The target is a DUF6285 domain-containing protein from Pseudomonadota.

Target sequence: MNREEEMLSAEVSTDSLLSAVKSFLIESAAPHLEGRDRFNARVAANVLGIIQREQTIRPALQTLDQDAAARWLPDLDADANIVQQLSLALARREIENESGIFDYLKARQLLVTAINNPKYASRAIAKQRWQSN

Starting minibinder sequence: GKKEKIQKIIKIVYEIIEELKKLSPQERISASFEDPEEILKKLYEEEDDPEIKEILDIALFLLPGNNIQDFFLILVLLENLKNN

Predicted structure:
Amino acid sequence: MNREEEMLSAEVSTDSLLSAVKSFLIESAAPHLEGRDRFNARVAANVLGIIQREQTIRPALQTLDQDAAARWLPDLDADANIVQQLSLALARREIENESGIFDYLKARQLLVTAINNPKYASRAIAKQRWQSN
Amino acid sequence: GKKEKIQKIIKIVYEIIEELKKLSPQERISASFEDPEEILKKLYEEEDDPEIKEILDIALFLLPGNNIQDFFLILVLLENLKNN
């Protein structure tokens, strides 16, 4: 890797920008706020954390969803809401309840909670239960 | 019987969905899910039918997903099971 490529790769990333705003909200803004404003500052910081983890985890989630679409929803647009379309297909009896669908939903929920709330207490218990079969 | 039990669970899940609908997307991000989680955990622990129990297991951990559409999927799975 040449030095120009290293310099270009060192430019300010979206993750670094989000971390800077999140740090300001938690370390500088929230301690000087009260009531609803303090709560909202902490919610805003949490939202930035969600965005950061979503960017990291999105490729795994996209791969999982693409594999599911290929298996159960072969004509689906890649940008469609797979959970909604899966629900419709199941409701119309176009596909049946089967263990593969449950495996997909479990794997998907582990990724979704890793984005939305990785410290959710029941997540660790579910991960152990679903991966130990 | 099994159909009547599944119908009772469907009603409970539907009630959870109606409560979640009252929250804005922002409120769902910050909401505590302790009451719905307790309800679903009790249903899961008391259930002996493996097909119903697996659906409840998934439902229990949909709460932090922030997407009410996922709970509608639970209703569809339960309806299909009821009508087998």
């Amino acid at each position: 890797m040449n030095r120009e490529e290293e310099m270009l790769s060192a430019e300010v990333s979206t993750d670094s920008l989000l971390s800077a705003v999140k740090s300001f909200l938690i370390e500088s803004a929230a301690p000087h706020l009260e009531g609803r404003d303090r709560f909202n500052a902490r919610v805003a910081a949490n939202v930035l954390g969600i965005i950061q983890r979503e960017q990291t985890i999105r490729p795994a989630l996209q791969t999982l969803d693409q594999d599911a679409a290929a298996r159960w929803l072969p004509d689906l647009d890649a940008d469609a809401n797979i959970v909604q379309q899966l629900s419709l297909a199941l409701a119309r009896r176009e596909i049946e309840n089967e263990s593969g669908i449950f495996d997909y939903l479990k794997a998907r929920q582990l990724l979704v909670t890793a984005i939305n709330n990785p410290k959710y207490a029941s997540r660790a218990i579910a991960k152990q239960r679903w991966q130990s079969n | 019987g099994k159909k009547e039990k599944i119908q009772k669970i469907i009603k409970i899940v539907y009630e959870i969905i109606e409560e979640l609908k009252k929250l804005s997307p922002q409120e769902r991000i910050s909401a505590s899910f302790e009451d719905p989680e307790e309800i679903l955990k009790k249903l899961y622990e008391e259930e002996d039918d493996p097909e119903i129990k697996e659906i409840l297991d998934i439902a229990l951990f949909l709460l932090p997903g922030n997407n009410i559409q996922d709970f509608f999927l639970i209703l569809v799975l339960l309806e299909n099971l009821k009508n087998n």

None of these binders has been made or tested, and every structure and binding effect described here is a computed prediction.

## Design 1: V76T

In the binder's fifth helix, Val76 rests against the target's Leu90 and Ala91. The V76T variant looks, in the prediction, like neither a better nor a worse binder than the starting design, which remains the baseline.

Threonine is shaped much like valine, and it keeps those contacts while hydrogen bonding to the target's Ser87. Elsewhere, hydrogen bonds to the target's Gln109, Asn97 and Arg93 disappear, which may cancel any benefit.

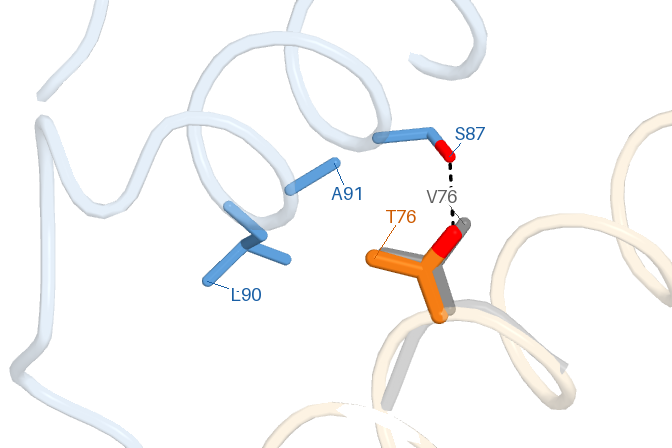
V76T beside Ser87, Leu90 and Ala91, with the old side chain in gray, the new one in orange and target residues in blue. In every panel, a dashed line is a polar contact in that particular model; the description keeps to bonds found in a majority of the models.

## Design 2: P64L

Pro64, near the end of the binder's fourth helix, lies against the target's Thr113 and Tyr120. With P64L, predicted affinity is preserved, and the baseline stays the same.

Leucine still meets Tyr120 but exchanges Thr113 for Ser122. The larger hydrophobic side chain seems to relocate the packing without improving it.

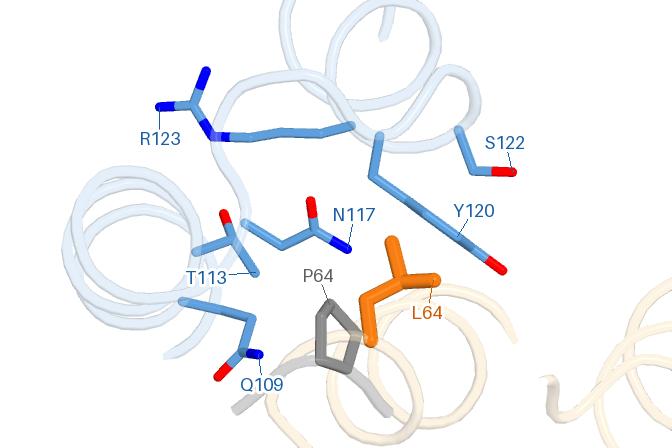
P64L with target residues including Thr113, Tyr120 and Ser122.

## Design 3: I29L

Ile29, in the binder's second helix, only grazes the target's Asn46, Val47 and Ile50. The substitution I29L has no real effect on predicted binding and is not kept.

Leucine settles against Ile50. The two side chains are equally large and similarly hydrophobic, so either probably serves at this lightly engaged spot.

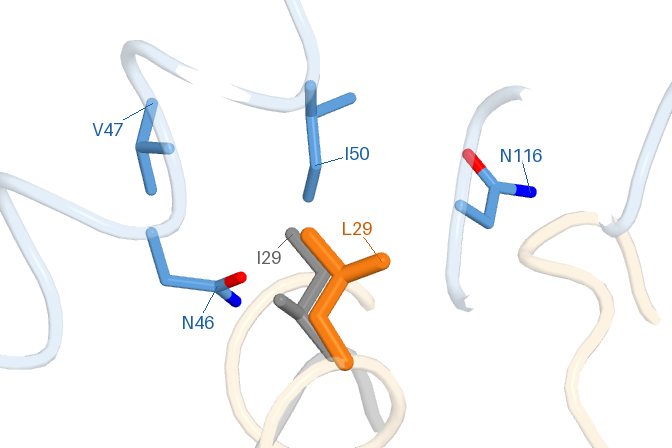
I29L near the target's Asn46, Val47, Ile50 and Asn116.

## Design 4: P64G

This substitution removes the binder's Pro64 ring, which leans on the target's Thr113 and Tyr120. P64G is predicted to leave the binder holding the target more tightly, and it becomes the baseline.

Glycine gives up that packing and makes a backbone hydrogen bond to the target's Asn117. The binder's Gln69 and Asp70 also gain hydrogen bonds, to the target's Asn81 and Gln109 respectively, although its Glu37 loses some contacts. Since leucine did not help, simply being rid of proline is unlikely to be the explanation. Glycine's small size and backbone freedom may let the end of the helix sit more comfortably.

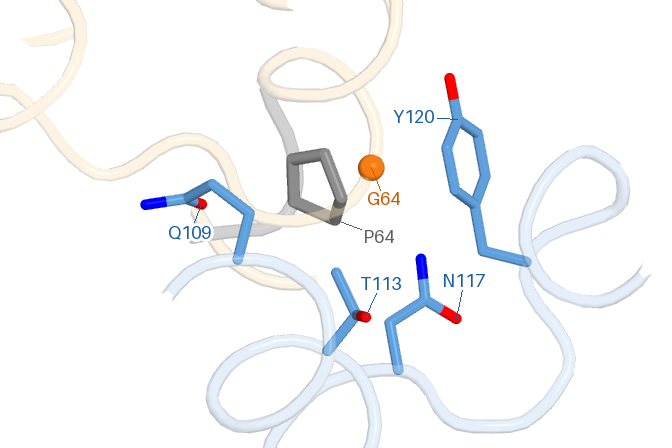
P64G with the target's Gln109, Thr113, Asn117 and Tyr120.

## Design 5: L77M

Leu77, in the binder's fifth helix, nestles against the target's Leu90 and Phe102, and its backbone hydrogen bonds to Asn97. The modelled L77M variant looks like a worse binder than the baseline and is set aside.

Methionine keeps Phe102 and reaches Leu105, but lets go of Leu90 and the Asn97 bond. Those losses may account for the decline, though contacts shift elsewhere too.

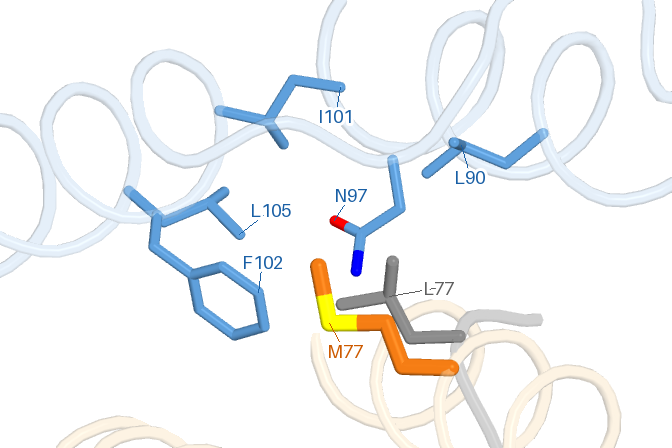
L77M among the target's Leu90, Asn97, Ile101, Phe102 and Leu105.

## Design 6: F61I

Phe61, in the binder's fourth helix, touches a broad patch of the target: Gln109, Leu110, Thr113, Tyr120, Ser122, Arg123, Ala126 and Trp130. With F61I, computed affinity climbs, and this design takes over as the baseline.

Isoleucine has a smaller footprint, covering Gln109, Leu110, Arg123 and Trp130. Meanwhile the binder's Glu37 hydrogen bonds to the target's Tyr120, and its Tyr44 to Arg129. The rigid ring may have been a poor fit, with an aliphatic side chain letting the surrounding surfaces meet more easily.

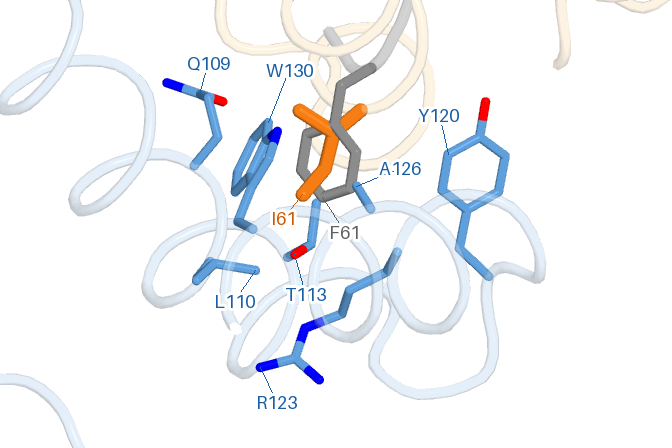
F61I with target residues including Gln109, Leu110, Arg123 and Trp130.

## Design 7: N66K

Asn66 sits in the loop between the binder's fourth and fifth helices and has no lasting contact with the target. For predicted binding, N66K is favorable, so it joins P64G and F61I in the baseline.

Lysine makes no persistent contact either, and the interface contacts do not explain the gain. An effect on loop shape or overall charge is possible, but that is conjecture.

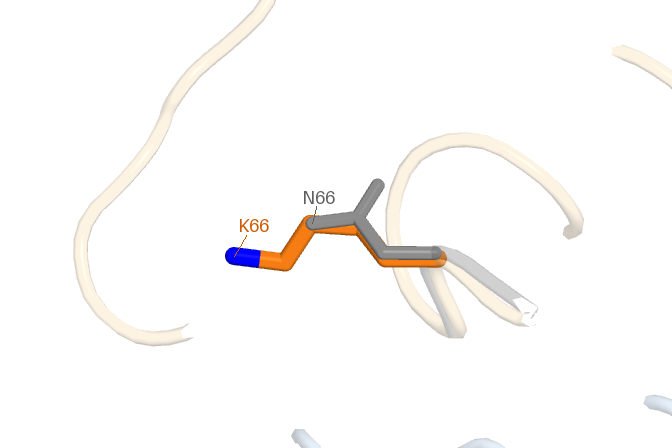
N66K, with no target residue close enough to be drawn.

## Design 8: I61F

The binder's Ile61 now touches the target's Gln109, Arg123, Ala126 and Trp130, and this substitution restores the original phenylalanine. I61F is expected to leave the binder attached far less tightly, so isoleucine stays.

The ring adds Leu110 and Thr113 to those partners, while the binder's Glu37, Ile58 and Leu73 lose packing against the target's Tyr120, Trp130 and Tyr104, respectively. Other contacts form, so this is not a simple loss of interface. The result agrees with Design 6 and suggests that the ring suits this site poorly, however much it touches.

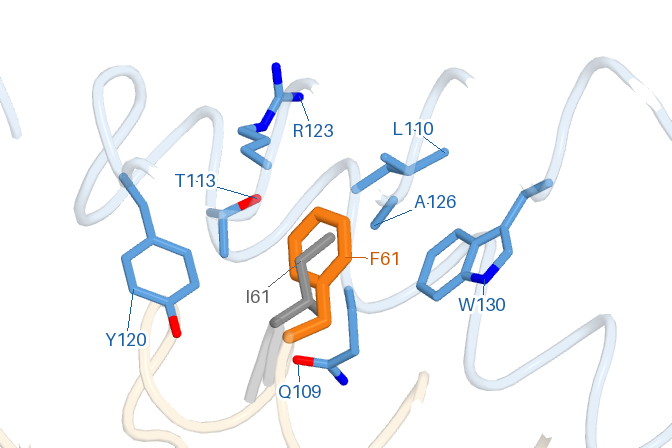
I61F with target residues including Gln109, Leu110, Thr113 and Trp130.

## Design 9: I61M

Here methionine replaces the binder's Ile61, against the target's Gln109, Arg123, Ala126 and Trp130. The I61M variant looks about as good as the baseline in predicted binding and is not adopted.

Methionine reaches the same target residues as phenylalanine, including Leu110 and Thr113, without the penalty. That points to shape as the issue: a flexible chain can probably adapt where a flat ring cannot.

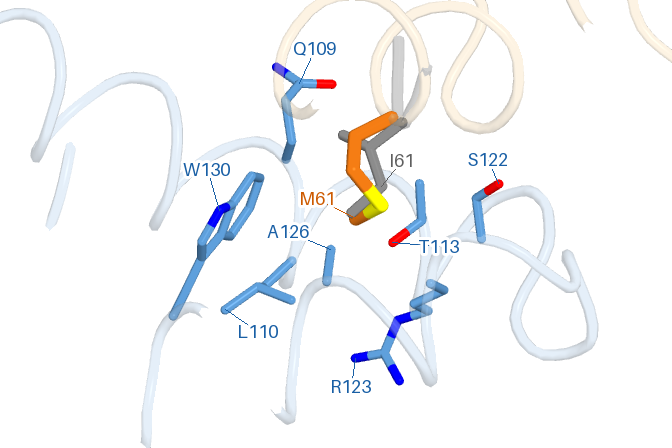
I61M with target residues including Leu110, Thr113, Arg123 and Trp130.

## Design 10: L62E

Next along the binder's fourth helix, Leu62 lies against the target's Gln109. When L62E is made, modelled affinity holds steady, and the baseline keeps leucine.

Glutamate touches the same residue, while contacts elsewhere are both gained and lost. Gln109 is polar, so a charged neighbor may be as acceptable as a greasy one.

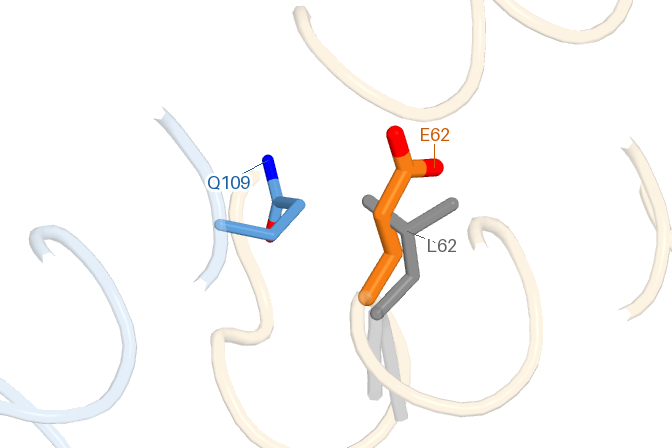
L62E beside the target's Gln109.

## Design 11: I61Y

This design puts tyrosine in place of the binder's Ile61, which meets the target's Gln109, Arg123, Ala126 and Trp130. The prediction for I61Y is unfavorable, and the substitution is dropped.

Tyrosine extends to Leu110 and Thr113, as phenylalanine and methionine do. Its penalty is smaller than phenylalanine's, for reasons the contacts do not reveal. Still, both aromatics trail both nonaromatics, supporting the idea that a rigid ring fits badly here.

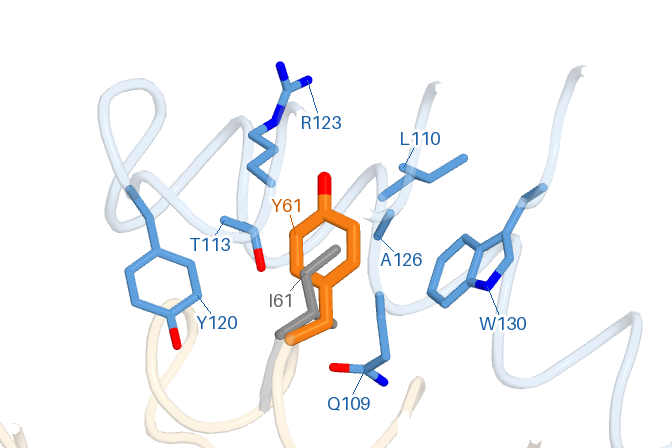
I61Y with target residues including Gln109, Leu110, Thr113 and Trp130.

## Design 12: L81A

Near the binder's C-terminus, Leu81 just brushes the target's Asn97 and Phe102. L81A probably leaves predicted binding just as tight, and the baseline is unchanged.

Alanine retains only a faint contact with Asn97, and the binder's Asn80 loses its hydrogen bond to the target's Arg93. Since most of the side chain can go, Leu81 appears to contribute little to the interface.

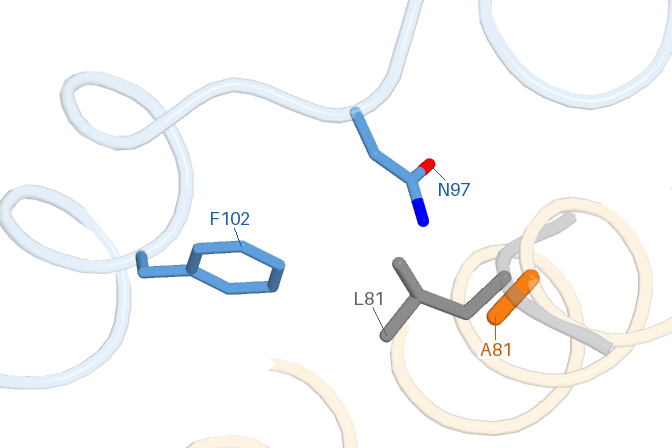
L81A near the target's Asn97 and Phe102.

## Design 13: L77M

L77M returns on a baseline that has since acquired F61I and N66K. The binder's Leu77 here touches the target's Leu90, Ile101 and Phe102, with a backbone hydrogen bond to Asn97. This time the variant looks neither better nor worse in predicted binding, and leucine is retained.

Methionine again loses Leu90 but now preserves the backbone bond to Asn97, which may explain the difference from Design 5. The cost of a substitution can depend on the rest of the binder.

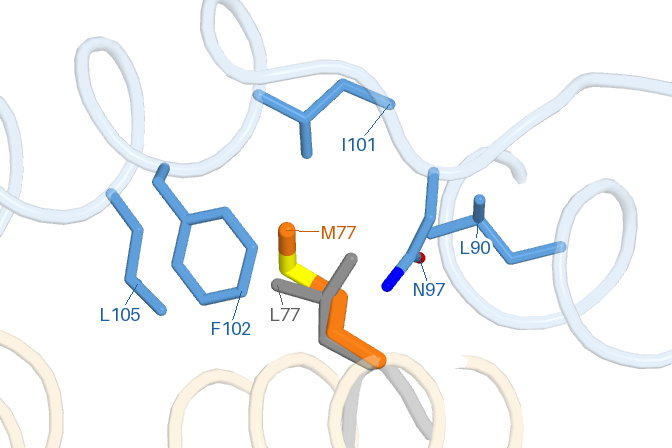
L77M on the updated baseline, with the target's Leu90, Asn97, Ile101, Phe102 and Leu105.

## Design 14: F72W

Phe72, in the binder's fifth helix, makes only glancing contact with the target's Ser87. With F72W, expected affinity is maintained, and the substitution is not carried forward.

Tryptophan is just as marginally engaged with Ser87. The larger ring apparently finds no additional target surface to cover.

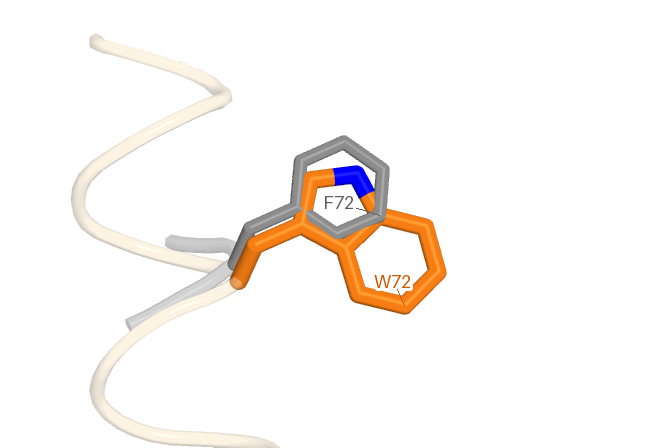
F72W, with no target residue near enough to be drawn.

## Design 15: L62M

Methionine now replaces the binder's Leu62, whose partner is the target's Gln109. L62M has no appreciable effect on computed binding, so the baseline stands.

The Gln109 contact survives, with some reshuffling elsewhere. Leucine, glutamate and methionine all perform similarly, suggesting that this position is undemanding about side-chain chemistry.

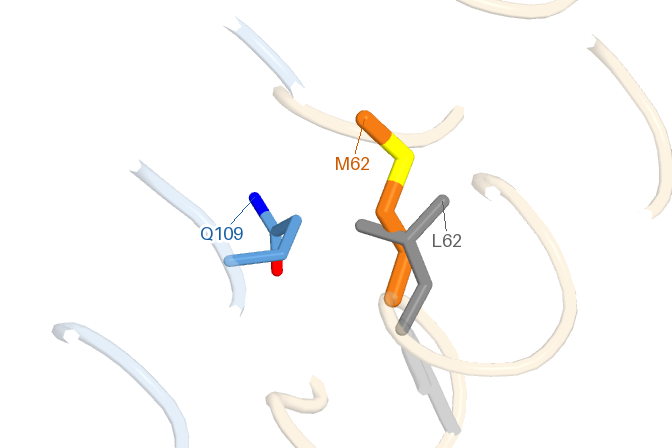
L62M beside the target's Gln109.

## Design 16: N67Y

Asn67, in the binder's loop after the fourth helix, skims the target's Arg108 and Val112. N67Y is predicted to leave the binder gripping about as tightly as before, and it is not kept.

Tyrosine lies against Val112 and Asn116, and the binder's Gln69 picks up the target's Val83. The added packing brings no evident reward, perhaps because a ring on a loop remains partly exposed.

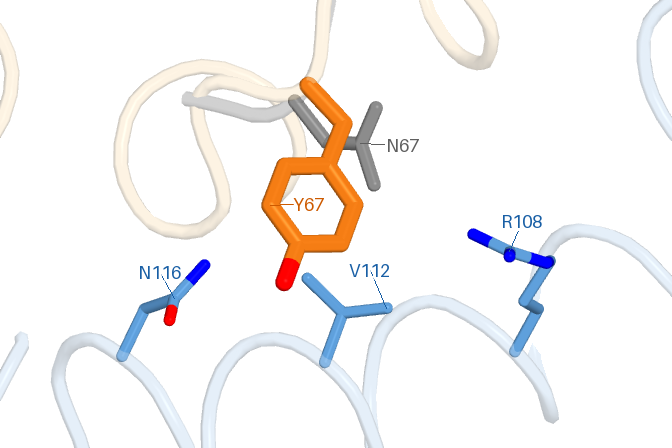
N67Y with the target's Arg108, Val112 and Asn116.

## Design 17: E54Q

Glu54, in the binder's fourth helix, forms a salt bridge with the target's Lys106 but also sits near the negatively charged Asp103. The E54Q variant looks level with the baseline in modelled binding, and glutamate stays.

Glutamine still touches Lys106 and hydrogen bonds to it. Neutralizing the side chain removes both an attraction and a repulsion, which plausibly offset each other.

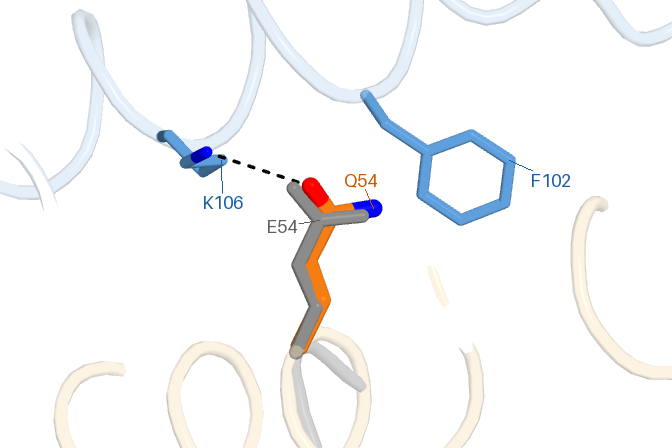
E54Q near the target's Phe102 and Lys106.

## Design 18: Y44D

Tyr44, in the binder's third helix, leans on the target's Arg129 and hydrogen bonds to it. With Y44D, predicted affinity is essentially unchanged, and the baseline keeps tyrosine.

Aspartate replaces those interactions with a salt bridge to the same arginine. Charge pairing seems to be a fair trade for the ring and its hydroxyl.

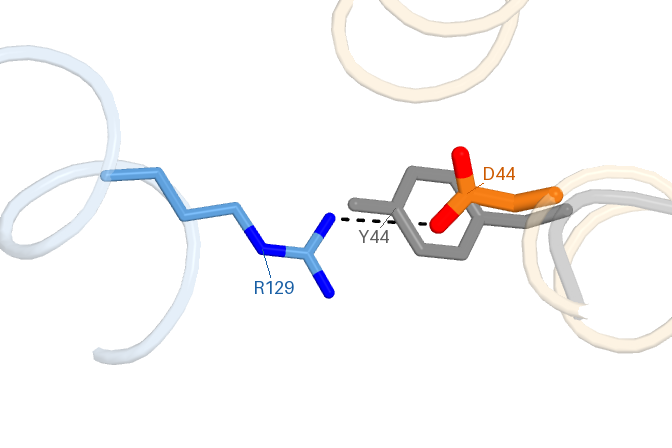
Y44D beside the target's Arg129.

## Design 19: Q26V

Gln26, in the binder's second helix, hydrogen bonds to the target's Asn40. Q26V comes out neutral for predicted binding and is not adopted.

Valine cannot make that bond and has only a slight brush with the target's Val43. The bond is probably worth little, as is common where water can substitute for a polar partner.

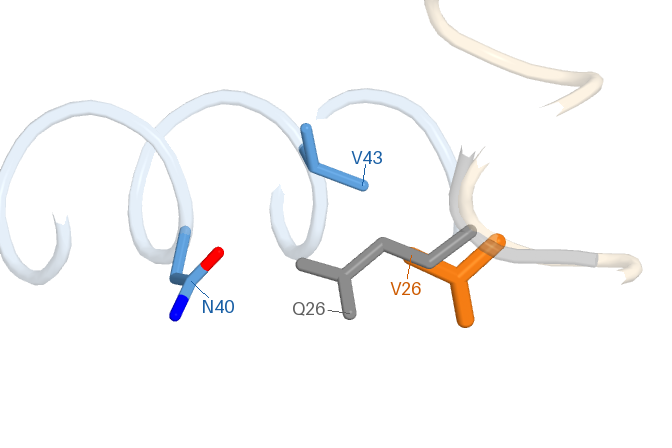
Q26V near the target's Asn40 and Val43.

## What this target wants

The best binder overall is Design 7, which carries F61I, P64G and N66K. It is predicted to bind far better than the starting design, with a confidently modelled interface.

Final sequence: GKKEKIQKIIKIVYEIIEELKKLSPQERISASFEDPEEILKKLYEEEDDPEIKEILDIALILLGGKNIQDFFLILVLLENLKNN

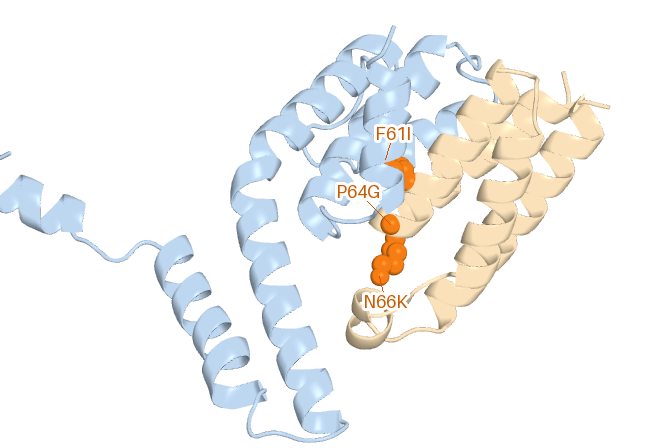
The final complex, with the target in pale blue, the binder in pale orange and side chains that differ from the start as orange spheres.

In the predictions, the binder's fourth and fifth helices carry most of the interface. Its Ile58, Leu73, Ile74, Val76 and Leu77 cover a largely hydrophobic target surface that includes Leu90, Phe102 and Leu105. Around them, the binder's Glu54, Asp57 and Asp70 pair with the target's Lys106, Arg129 and Arg108, respectively, while its Glu37 and Asn80 add hydrogen bonds. Many of these positions were never varied, so their roles are inferred from the structure.

The predictions favor a nonaromatic hydrophobic side chain, isoleucine or methionine, at binder position 61, facing the target's Gln109, Arg123 and Trp130. They favor glycine at 64, where the backbone can bond to the target's Asn117, and lysine over asparagine at 66, for reasons that remain unclear. Leucine is the safer choice at 77. Binder positions 26, 29, 44, 54, 62, 67, 72, 76 and 81 tolerate the substitutions tried without gaining from them.

Above all, the predictions argue against phenylalanine or tyrosine at binder position 61, and against enlarging a side chain just so that it touches more of this target.